Engineer: A valine on one of the target's strands sits against several binder residues at once. The target is a MobA-like NTP transferase domain-containing protein, and the binder is a 67-residue minibinder.

Target sequence: MIAAADCVLVLLAAGRSQRMGDVGSKLDEPFLGRPLGLHVAIALEDMPFRERVAIVGRAQCDYAAHGFTLIRNDDPAMGMSRSLALGVERARALEARGIVVALADMPRVTATHIYQLLDAADDADAIVASSDGRAPKPPAVFGAGRFDALLALEGDAGARAMVRAGKHVVTTPAELIDVDTPEELARLRELVHAPEVYTRVGRRVAAEG

Starting binder: NDDDEYSYERIQEYIELVYLIIFQLYYEGKYTPKNTMTLEDIKEMMRLVDEEGMEFEEAYREVVRRK

Modelled complex:
Amino acid sequence: MIAAADCVLVLLAAGRSQRMGDVGSKLDEPFLGRPLGLHVAIALEDMPFRERVAIVGRAQCDYAAHGFTLIRNDDPAMGMSRSLALGVERARALEARGIVVALADMPRVTATHIYQLLDAADDADAIVASSDGRAPKPPAVFGAGRFDALLALEGDAGARAMVRAGKHVVTTPAELIDVDTPEELARLRELVHAPEVYTRVGRRVAAEG
Amino acid sequence: NDDDEYSYERIQEYIELVYLIIFQLYYEGKYTPKNTMTLEDIKEMMRLVDEEGMEFEEAYREVVRRK
């Protein structure tokens, strides 16, 4: 198993929000009293990573206040593969045994789930991705034996192939919500204010038992 | 016939129920790496419960035991 202390957390926060137009980053939109893009940073700030790295673009989120090292991706046309490469390069420079990749637009990700991913990461060749029952998605763990492959990626198709071949650790669909549009943000706000999800699930277990 | 006969909604229902078990184990300090569930583990639980009639919590324990 790869320990958190041997990993670099790579928080991807450089994406452009084309759905938000020219006014800024979706990560700066308020959600429960904080910028959307800060929720996952706060959730993971106490995990004992070797380093927490935020790959940033236009978002104004104050990741440094939460113990993150900032690396800027000034070329948004290069997309997620460039942001990921920057994180991998930093992890290699720190001699990390792996990376944890998280997206800033997934505000409900928890430290508990990240520990579950790490528990499934058995060795230097580990690939562990999240699943809500559908195709695998971030957050994901990559052992250092995968760093060269990650640096060689030229788009999203290769990354999808890698995570499809790995382990898929499940969590609730609500934890893996990613926000791309105002409608998705509104739906997330409704979900957070519906605590009966826990009660309904618990009641179903008792009724089936 | 694990992949095509289960809807995403049914798989997600199982995940929600398993997450309650996992959350309780964390709360009680009893969680171990064997308790972490993969999608393959969920599908095996679904087979044990839906096709063989095993009780849900028993199926969870059985899948964990096999690890």

Analyst: That is the target's Val170, met by the binder's first two helices and the loop between them. All structures and outcomes here are model predictions, untested by experiment.

Engineer: Binder Thr38, in that loop, grazes target His168, Val169 and Val170. Where does p.Thr38Ile stand relative to the starting design?

Analyst: Ahead in predicted binding, so it is carried forward. Ile38 rests against target His168 and Val169. It keeps threonine's branched shape but is larger and nonpolar, which probably suits this strand's surface.

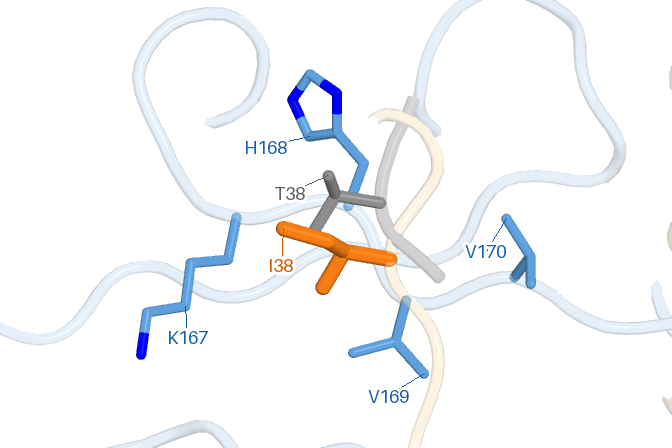
The p.Thr38Ile site, with the old side chain gray, the new one orange, and target Lys167, His168, Val169 and Val170 blue. These views use one predicted model apiece and draw its polar contacts as dashes; the text follows the consensus of the predictions, so the two can differ.

Engineer: Binder Tyr8 lies against target Gly133 and Arg134. Binder Leu39 touches target Val170 and forms a backbone hydrogen bond with His168. Up, down or flat after p.Tyr8Arg + p.Leu39Tyr?

Analyst: Down, in the model. Arg8 brings positive charge beside target Arg134, while Tyr39 keeps the backbone bond but trades Val170 for Gly133. Either repulsion or lost packing could be responsible.

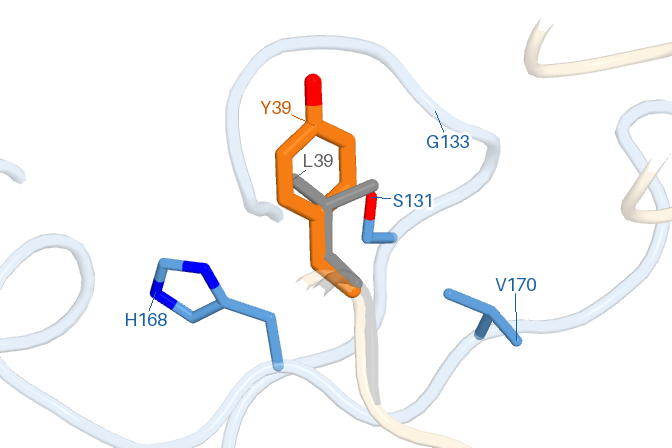
The p.Leu39Tyr substitution near target Gly133, His168 and Val170, with the old binder overlaid on the new pose.

Engineer: In the first helix, Glu16 touches target Thr172, and Leu17 now has no stable contact. Would skipping p.Glu16His + p.Leu17Gln mean missing a better binder?

Analyst: Yes, it is predicted to bind better and becomes the best design so far. The binder shifts, His16 only brushes target Thr172, and Gln17 makes no lasting contact. These contacts don't explain the gain.

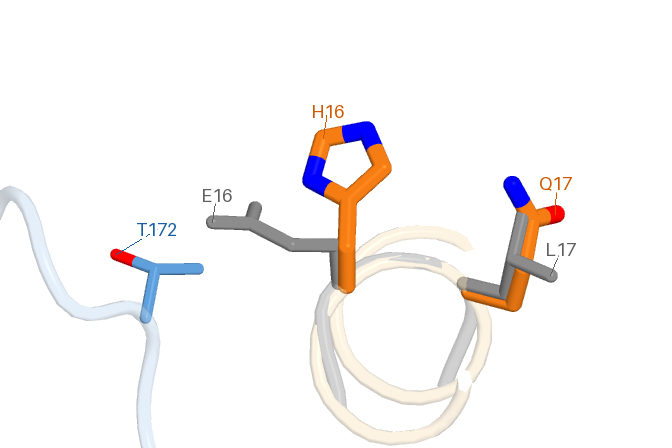
The p.Glu16His + p.Leu17Gln pair with target Thr172, the old binder overlaid on the new pose.

Engineer: Binder Tyr8 meets target Gly133 and Arg134, and binder Tyr26 meets target Thr112. What would you expect from p.Tyr8Thr + p.Tyr26Ile?

Analyst: Expect roughly unchanged binding, so the pair is not kept. The pose moves, Thr8 retains target Arg134, and Ile26 hardly reaches Thr112. Neither ring seems essential, though opposing effects could cancel.

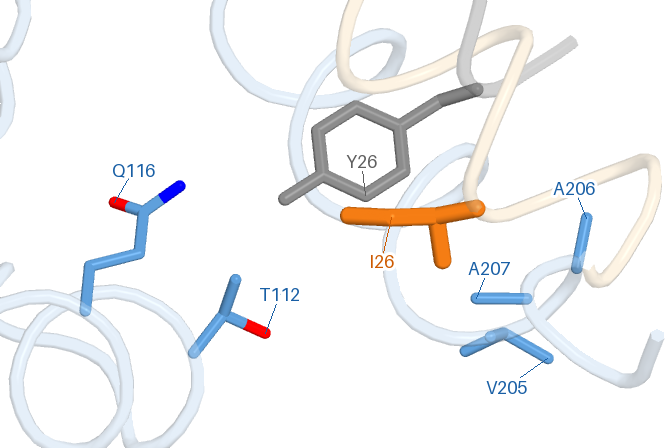
The p.Tyr26Ile substitution with target Thr112 and Gln116.

Engineer: Binder Ile11 skims target Gly133, and Ile38 rests on target His168 and Val169. Does p.Ile11Leu + p.Ile38Tyr strengthen or weaken the complex?

Analyst: It weakens the modelled complex greatly. Leu11 settles against target Gly133, and Tyr38 adds target Ala120 and Lys167. But the binder shifts, pulling its Pro33 off target Met1 and its Thr36 off Gln116. The bulky ring may displace the loop, although its effect isn't isolated.

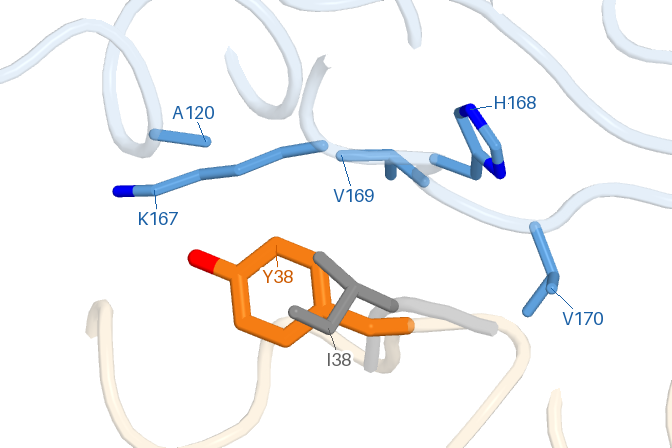
The p.Ile38Tyr substitution among target Ala120, Lys167, His168 and Val169.

Engineer: Neither Val49, in the second helix, nor Val63, in the third, has a persistent target contact. Does p.Val49Arg + p.Val63Ile strengthen binding?

Analyst: Yes, predicted binding strengthens, making this the best design so far. Neither new residue engages the target. An effect on the binder's own fold is possible, but the contacts offer no explanation.

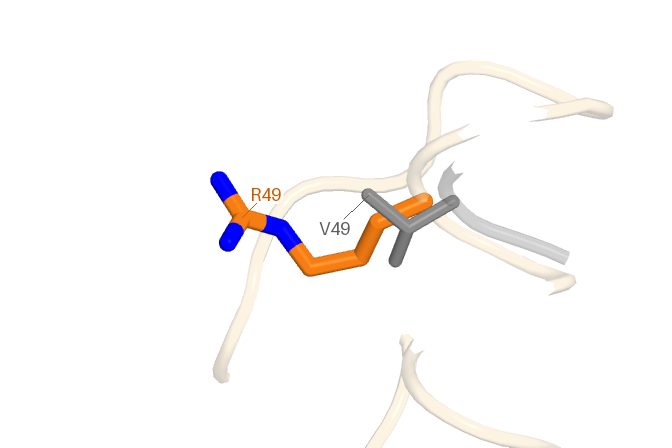
The p.Val49Arg substitution, with no target residue near enough to draw.

Engineer: Binder Ile15 nestles against target Asp132, Val170 and Thr171, and Ile38 against His168 and Val169. Where does p.Ile15Pro + p.Ile38Pro stand against the best design so far?

Analyst: Far behind in predicted binding, with no reliable placement on the target. Proline lacks a backbone amide hydrogen and restricts the chain, so it could disrupt both the first helix and the stretch bonded to the target's strand.

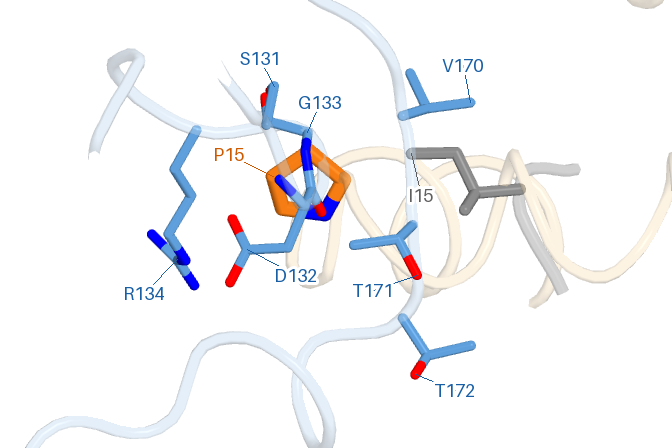
The p.Ile15Pro variant overlaid on the earlier pose, near target Asp132, Val170 and Thr171.

Engineer: Binder Tyr19, in the first helix, leans on target Thr172. Up, down or flat after p.Tyr19Gln?

Analyst: Down, by prediction. Gln19 still reaches target Thr172, but a flexible amide probably covers it less well than a broad aromatic ring.

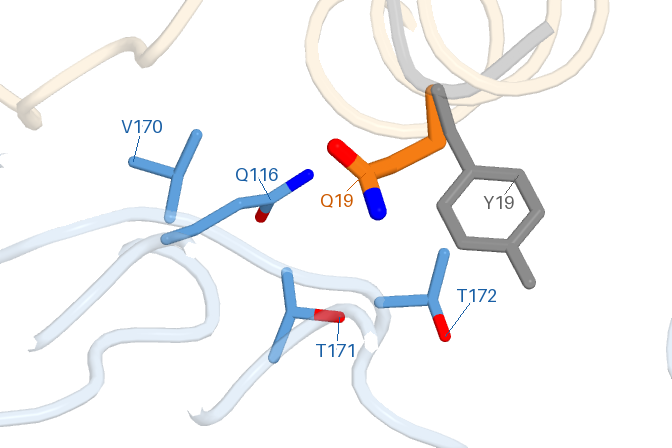
The p.Tyr19Gln substitution beside target Val170, Thr171 and Thr172.

Engineer: Thr32 in the binder's loop and Lys43 in its second helix make no lasting target contact. Would dropping p.Thr32Asn + p.Lys43Arg cost me a better binder?

Analyst: No, drop it; computed binding declines. Neither replacement gains a contact, and binder Pro33 loses target Met1. Changing its neighbor may disturb the loop, though Arg43 could also contribute.

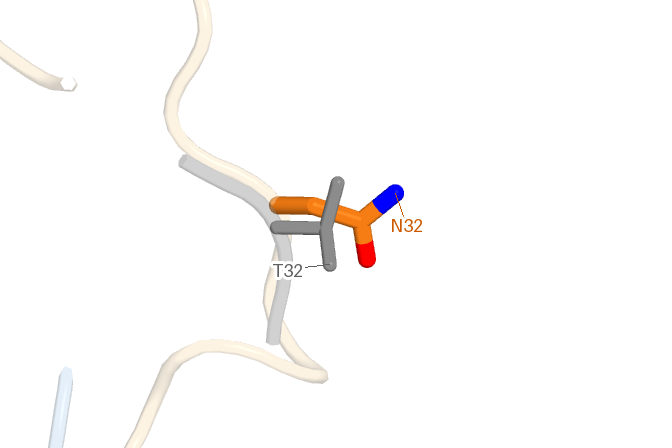
The p.Thr32Asn substitution, with no target residue within drawing range.

Engineer: Binder Tyr19 covers target Thr172, while Leu39 touches Val170 and bonds to the His168 backbone. What would you expect from p.Tyr19Gln + p.Leu39Ile?

Analyst: Expect much weaker binding. Those contacts persist, and Gln19 even hydrogen-bonds to target Thr171. Since p.Tyr19Gln alone costs less, Ile39 probably adds to the loss, perhaps because branching near the backbone fits poorly at this end of the helix.

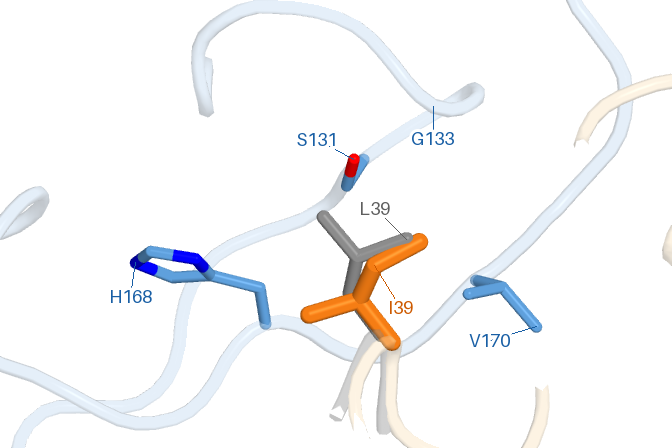
The p.Leu39Ile substitution near target Ser131, Gly133, His168 and Val170.

Engineer: Binder Asn35 sits in the loop without a stable target contact. Does p.Asn35Pro strengthen or weaken the complex?

Analyst: It weakens it sharply in the prediction. Pro35 grazes target Gln116, and the binder moves. Its Ile11 gains target Gly133, while its Tyr19 and Lys34 hydrogen-bond to target Thr171 and Gln116, respectively. However, binder Tyr26 leaves target Thr112, Pro33 leaves Met1, and Tyr31 loses a hydrogen bond to Asp119. Proline likely forces a less suitable loop shape.

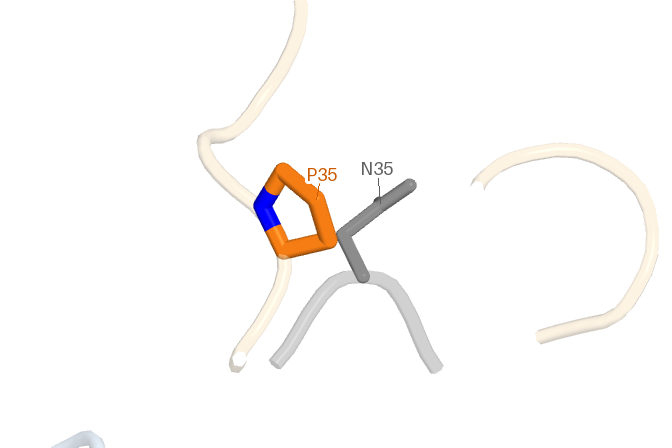
The p.Asn35Pro substitution, with no target residue close enough to show.

Engineer: Binder Tyr8 contacts target Gly133 and Arg134, and Ile38 contacts His168 and Val169. Does p.Tyr8Glu + p.Ile38Asn strengthen binding?

Analyst: No, predicted binding is much weaker, and the binder's position becomes uncertain. Glutamate could in principle pair with target Arg134, but asparagine removes nonpolar surface from the strand contact. Their effects can't be separated.

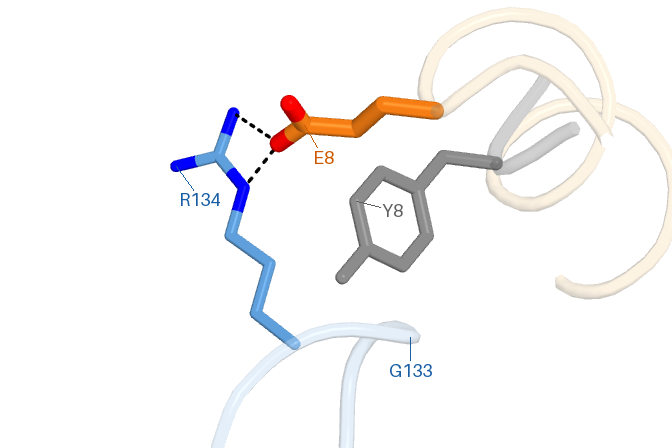
The p.Tyr8Glu substitution with target Gly133 and Arg134.

Engineer: Binder Ile15 and Ile42 both touch target Val170, with Ile15 also reaching Asp132 and Thr171. Where does p.Ile15Asn + p.Ile42Phe stand?

Analyst: Far behind the best design so far, as modelled, without a trustworthy pose. A polar amide and a larger ring may both spoil the hydrophobic fit around that valine.

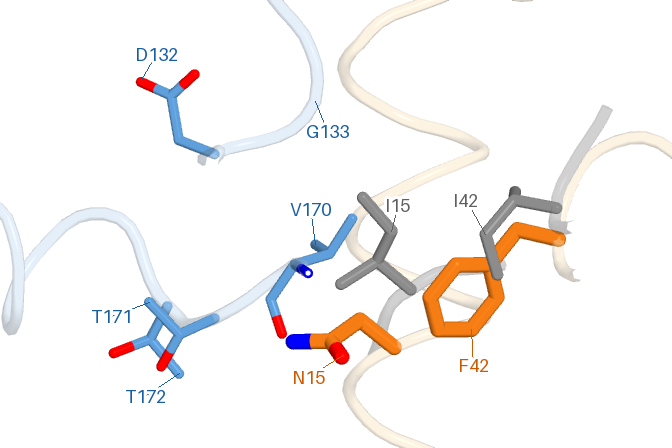
The p.Ile15Asn + p.Ile42Phe pair near target Asp132, Val170 and Thr171.

Engineer: Binder Tyr8 lies along target Gly133 and Arg134, and Ile15 along Asp132, Val170 and Thr171. Up, down or flat after p.Tyr8Glu + p.Ile15Thr?

Analyst: Steeply down in the prediction, with no dependable binding arrangement. Threonine is branched like isoleucine but smaller and polar, so it may cover target Val170 poorly. Glu8 also appears in an earlier large loss and remains a suspect.

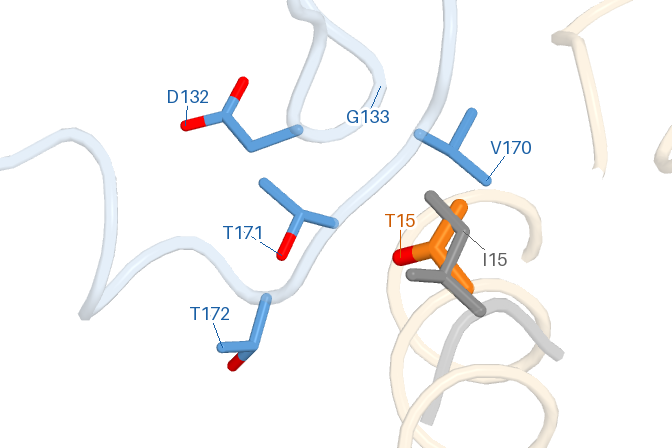
The p.Ile15Thr substitution near target Asp132, Val170 and Thr171.

Engineer: Binder Ile11 brushes target Gly133, and Leu39 meets Val170 and the His168 backbone. Would leaving out p.Ile11Val + p.Leu39Phe mean missing a better binder?

Analyst: No, expected binding falls a long way. Val11 still brushes target Gly133. Phe39 keeps the backbone bond but, like Tyr39, exchanges Val170 for Gly133. Together with the Ile39 result, this suggests leucine's particular shape matters, though none of these substitutions appears alone.

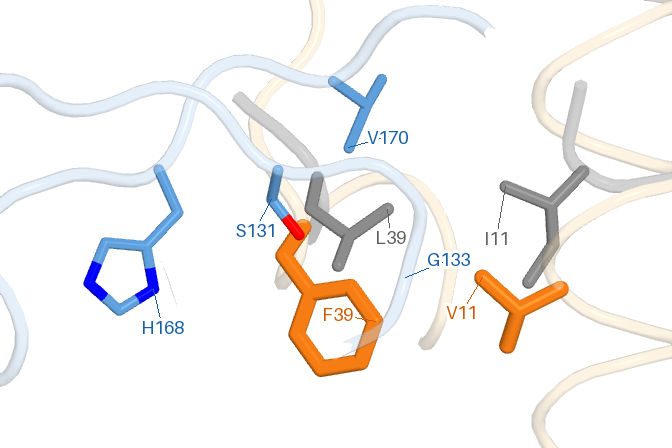
The p.Ile11Val + p.Leu39Phe pair near target Gly133, His168 and Val170.

Engineer: Binder Pro33 rests against target Met1 and Asp119, and Met37 forms a backbone hydrogen bond with target Val170. What would you expect from p.Pro33Ile + p.Met37Leu?

Analyst: Expect far weaker binding. Leu37 preserves the bond, but the pose changes and Ile33 swaps target Met1 for Gln116. Binder Tyr31 and Thr36 now hydrogen-bond to that glutamine, giving up target Asp119 and Val169, respectively. Losing proline's rigidity may let the loop rearrange, though Leu37 could share the blame.

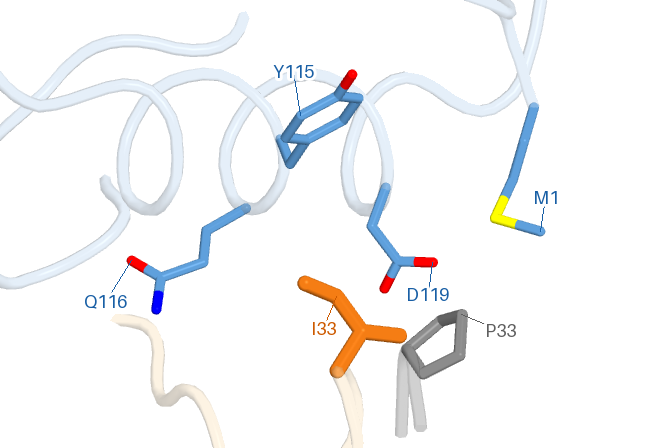
The p.Pro33Ile substitution among target Met1, Tyr115, Gln116 and Asp119.

Engineer: Binder Gln12 hydrogen-bonds to the target's Asp132 backbone and touches Pro173, while Met37 bonds to the Val170 backbone. Does p.Gln12Phe + p.Met37Trp strengthen or weaken the complex?

Analyst: It weakens the predicted complex severely, leaving no convincing pose. Phenylalanine cannot make glutamine's side-chain hydrogen bonds, and tryptophan may crowd the strand pairing.

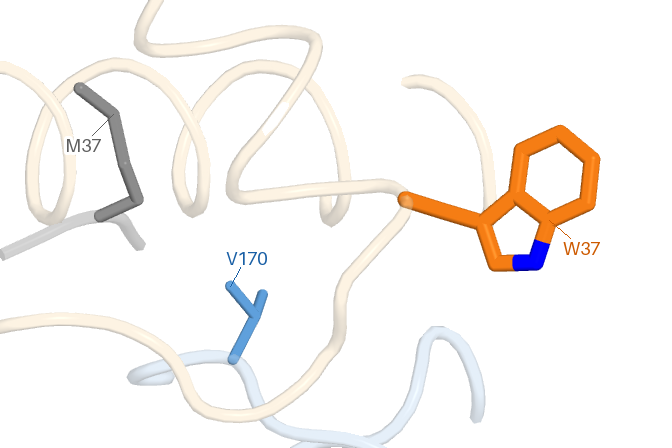
The p.Met37Trp variant overlaid on the earlier pose beside target Val170.

Engineer: Which design is best overall?

Analyst: The one carrying p.Glu16His + p.Leu17Gln + p.Thr38Ile + p.Val49Arg + p.Val63Ile. Its predicted binding is far better than the starting design's, and its interface is modelled with confidence.

Final binder: NDDDEYSYERIQEYIHQVYLIIFQLYYEGKYTPKNTMILEDIKEMMRLRDEEGMEFEEAYREIVRRK

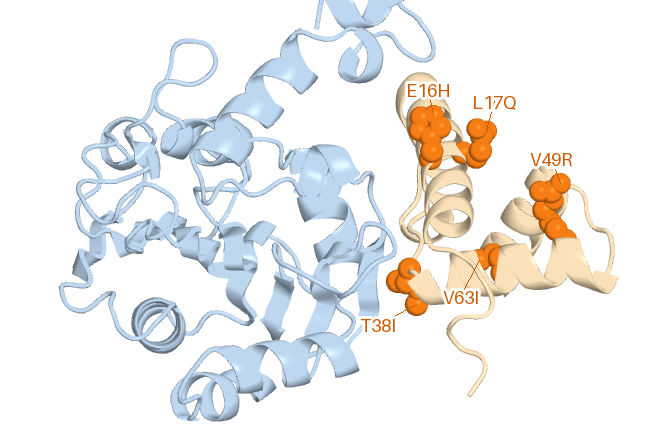
The final complex, with the target pale blue, the binder pale orange, and side chains that differ from the start as orange spheres.

Engineer: What does this target want from a binder?

Analyst: The predictions favor backbone hydrogen bonds from binder Met37 and Leu39 to target Val170 and His168, backed by closely fitting aliphatic side chains. Ile15, Leu39 and Ile42 surround target Val170, and Ile38 covers His168 and Val169.

Along the binder's first helix, they favor an aromatic Tyr19 against target Thr172 and a polar Gln12 bonded to the Asp132 backbone. They also favor a loop that keeps Tyr31 on target Asp119, Pro33 on Met1, and Thr36 on Gln116 and Val169. Binder positions 8 and 26 appear more tolerant.

They disfavor proline at binder position 35 and glutamine at 19. With less certainty, because the evidence comes from paired substitutions, they disfavor charge at 8, polar residues or proline at 15 and 38, and large rings at 37, 38, 39 and 42. New hydrogen bonds do not appear to repay the loss of the loop's existing fit.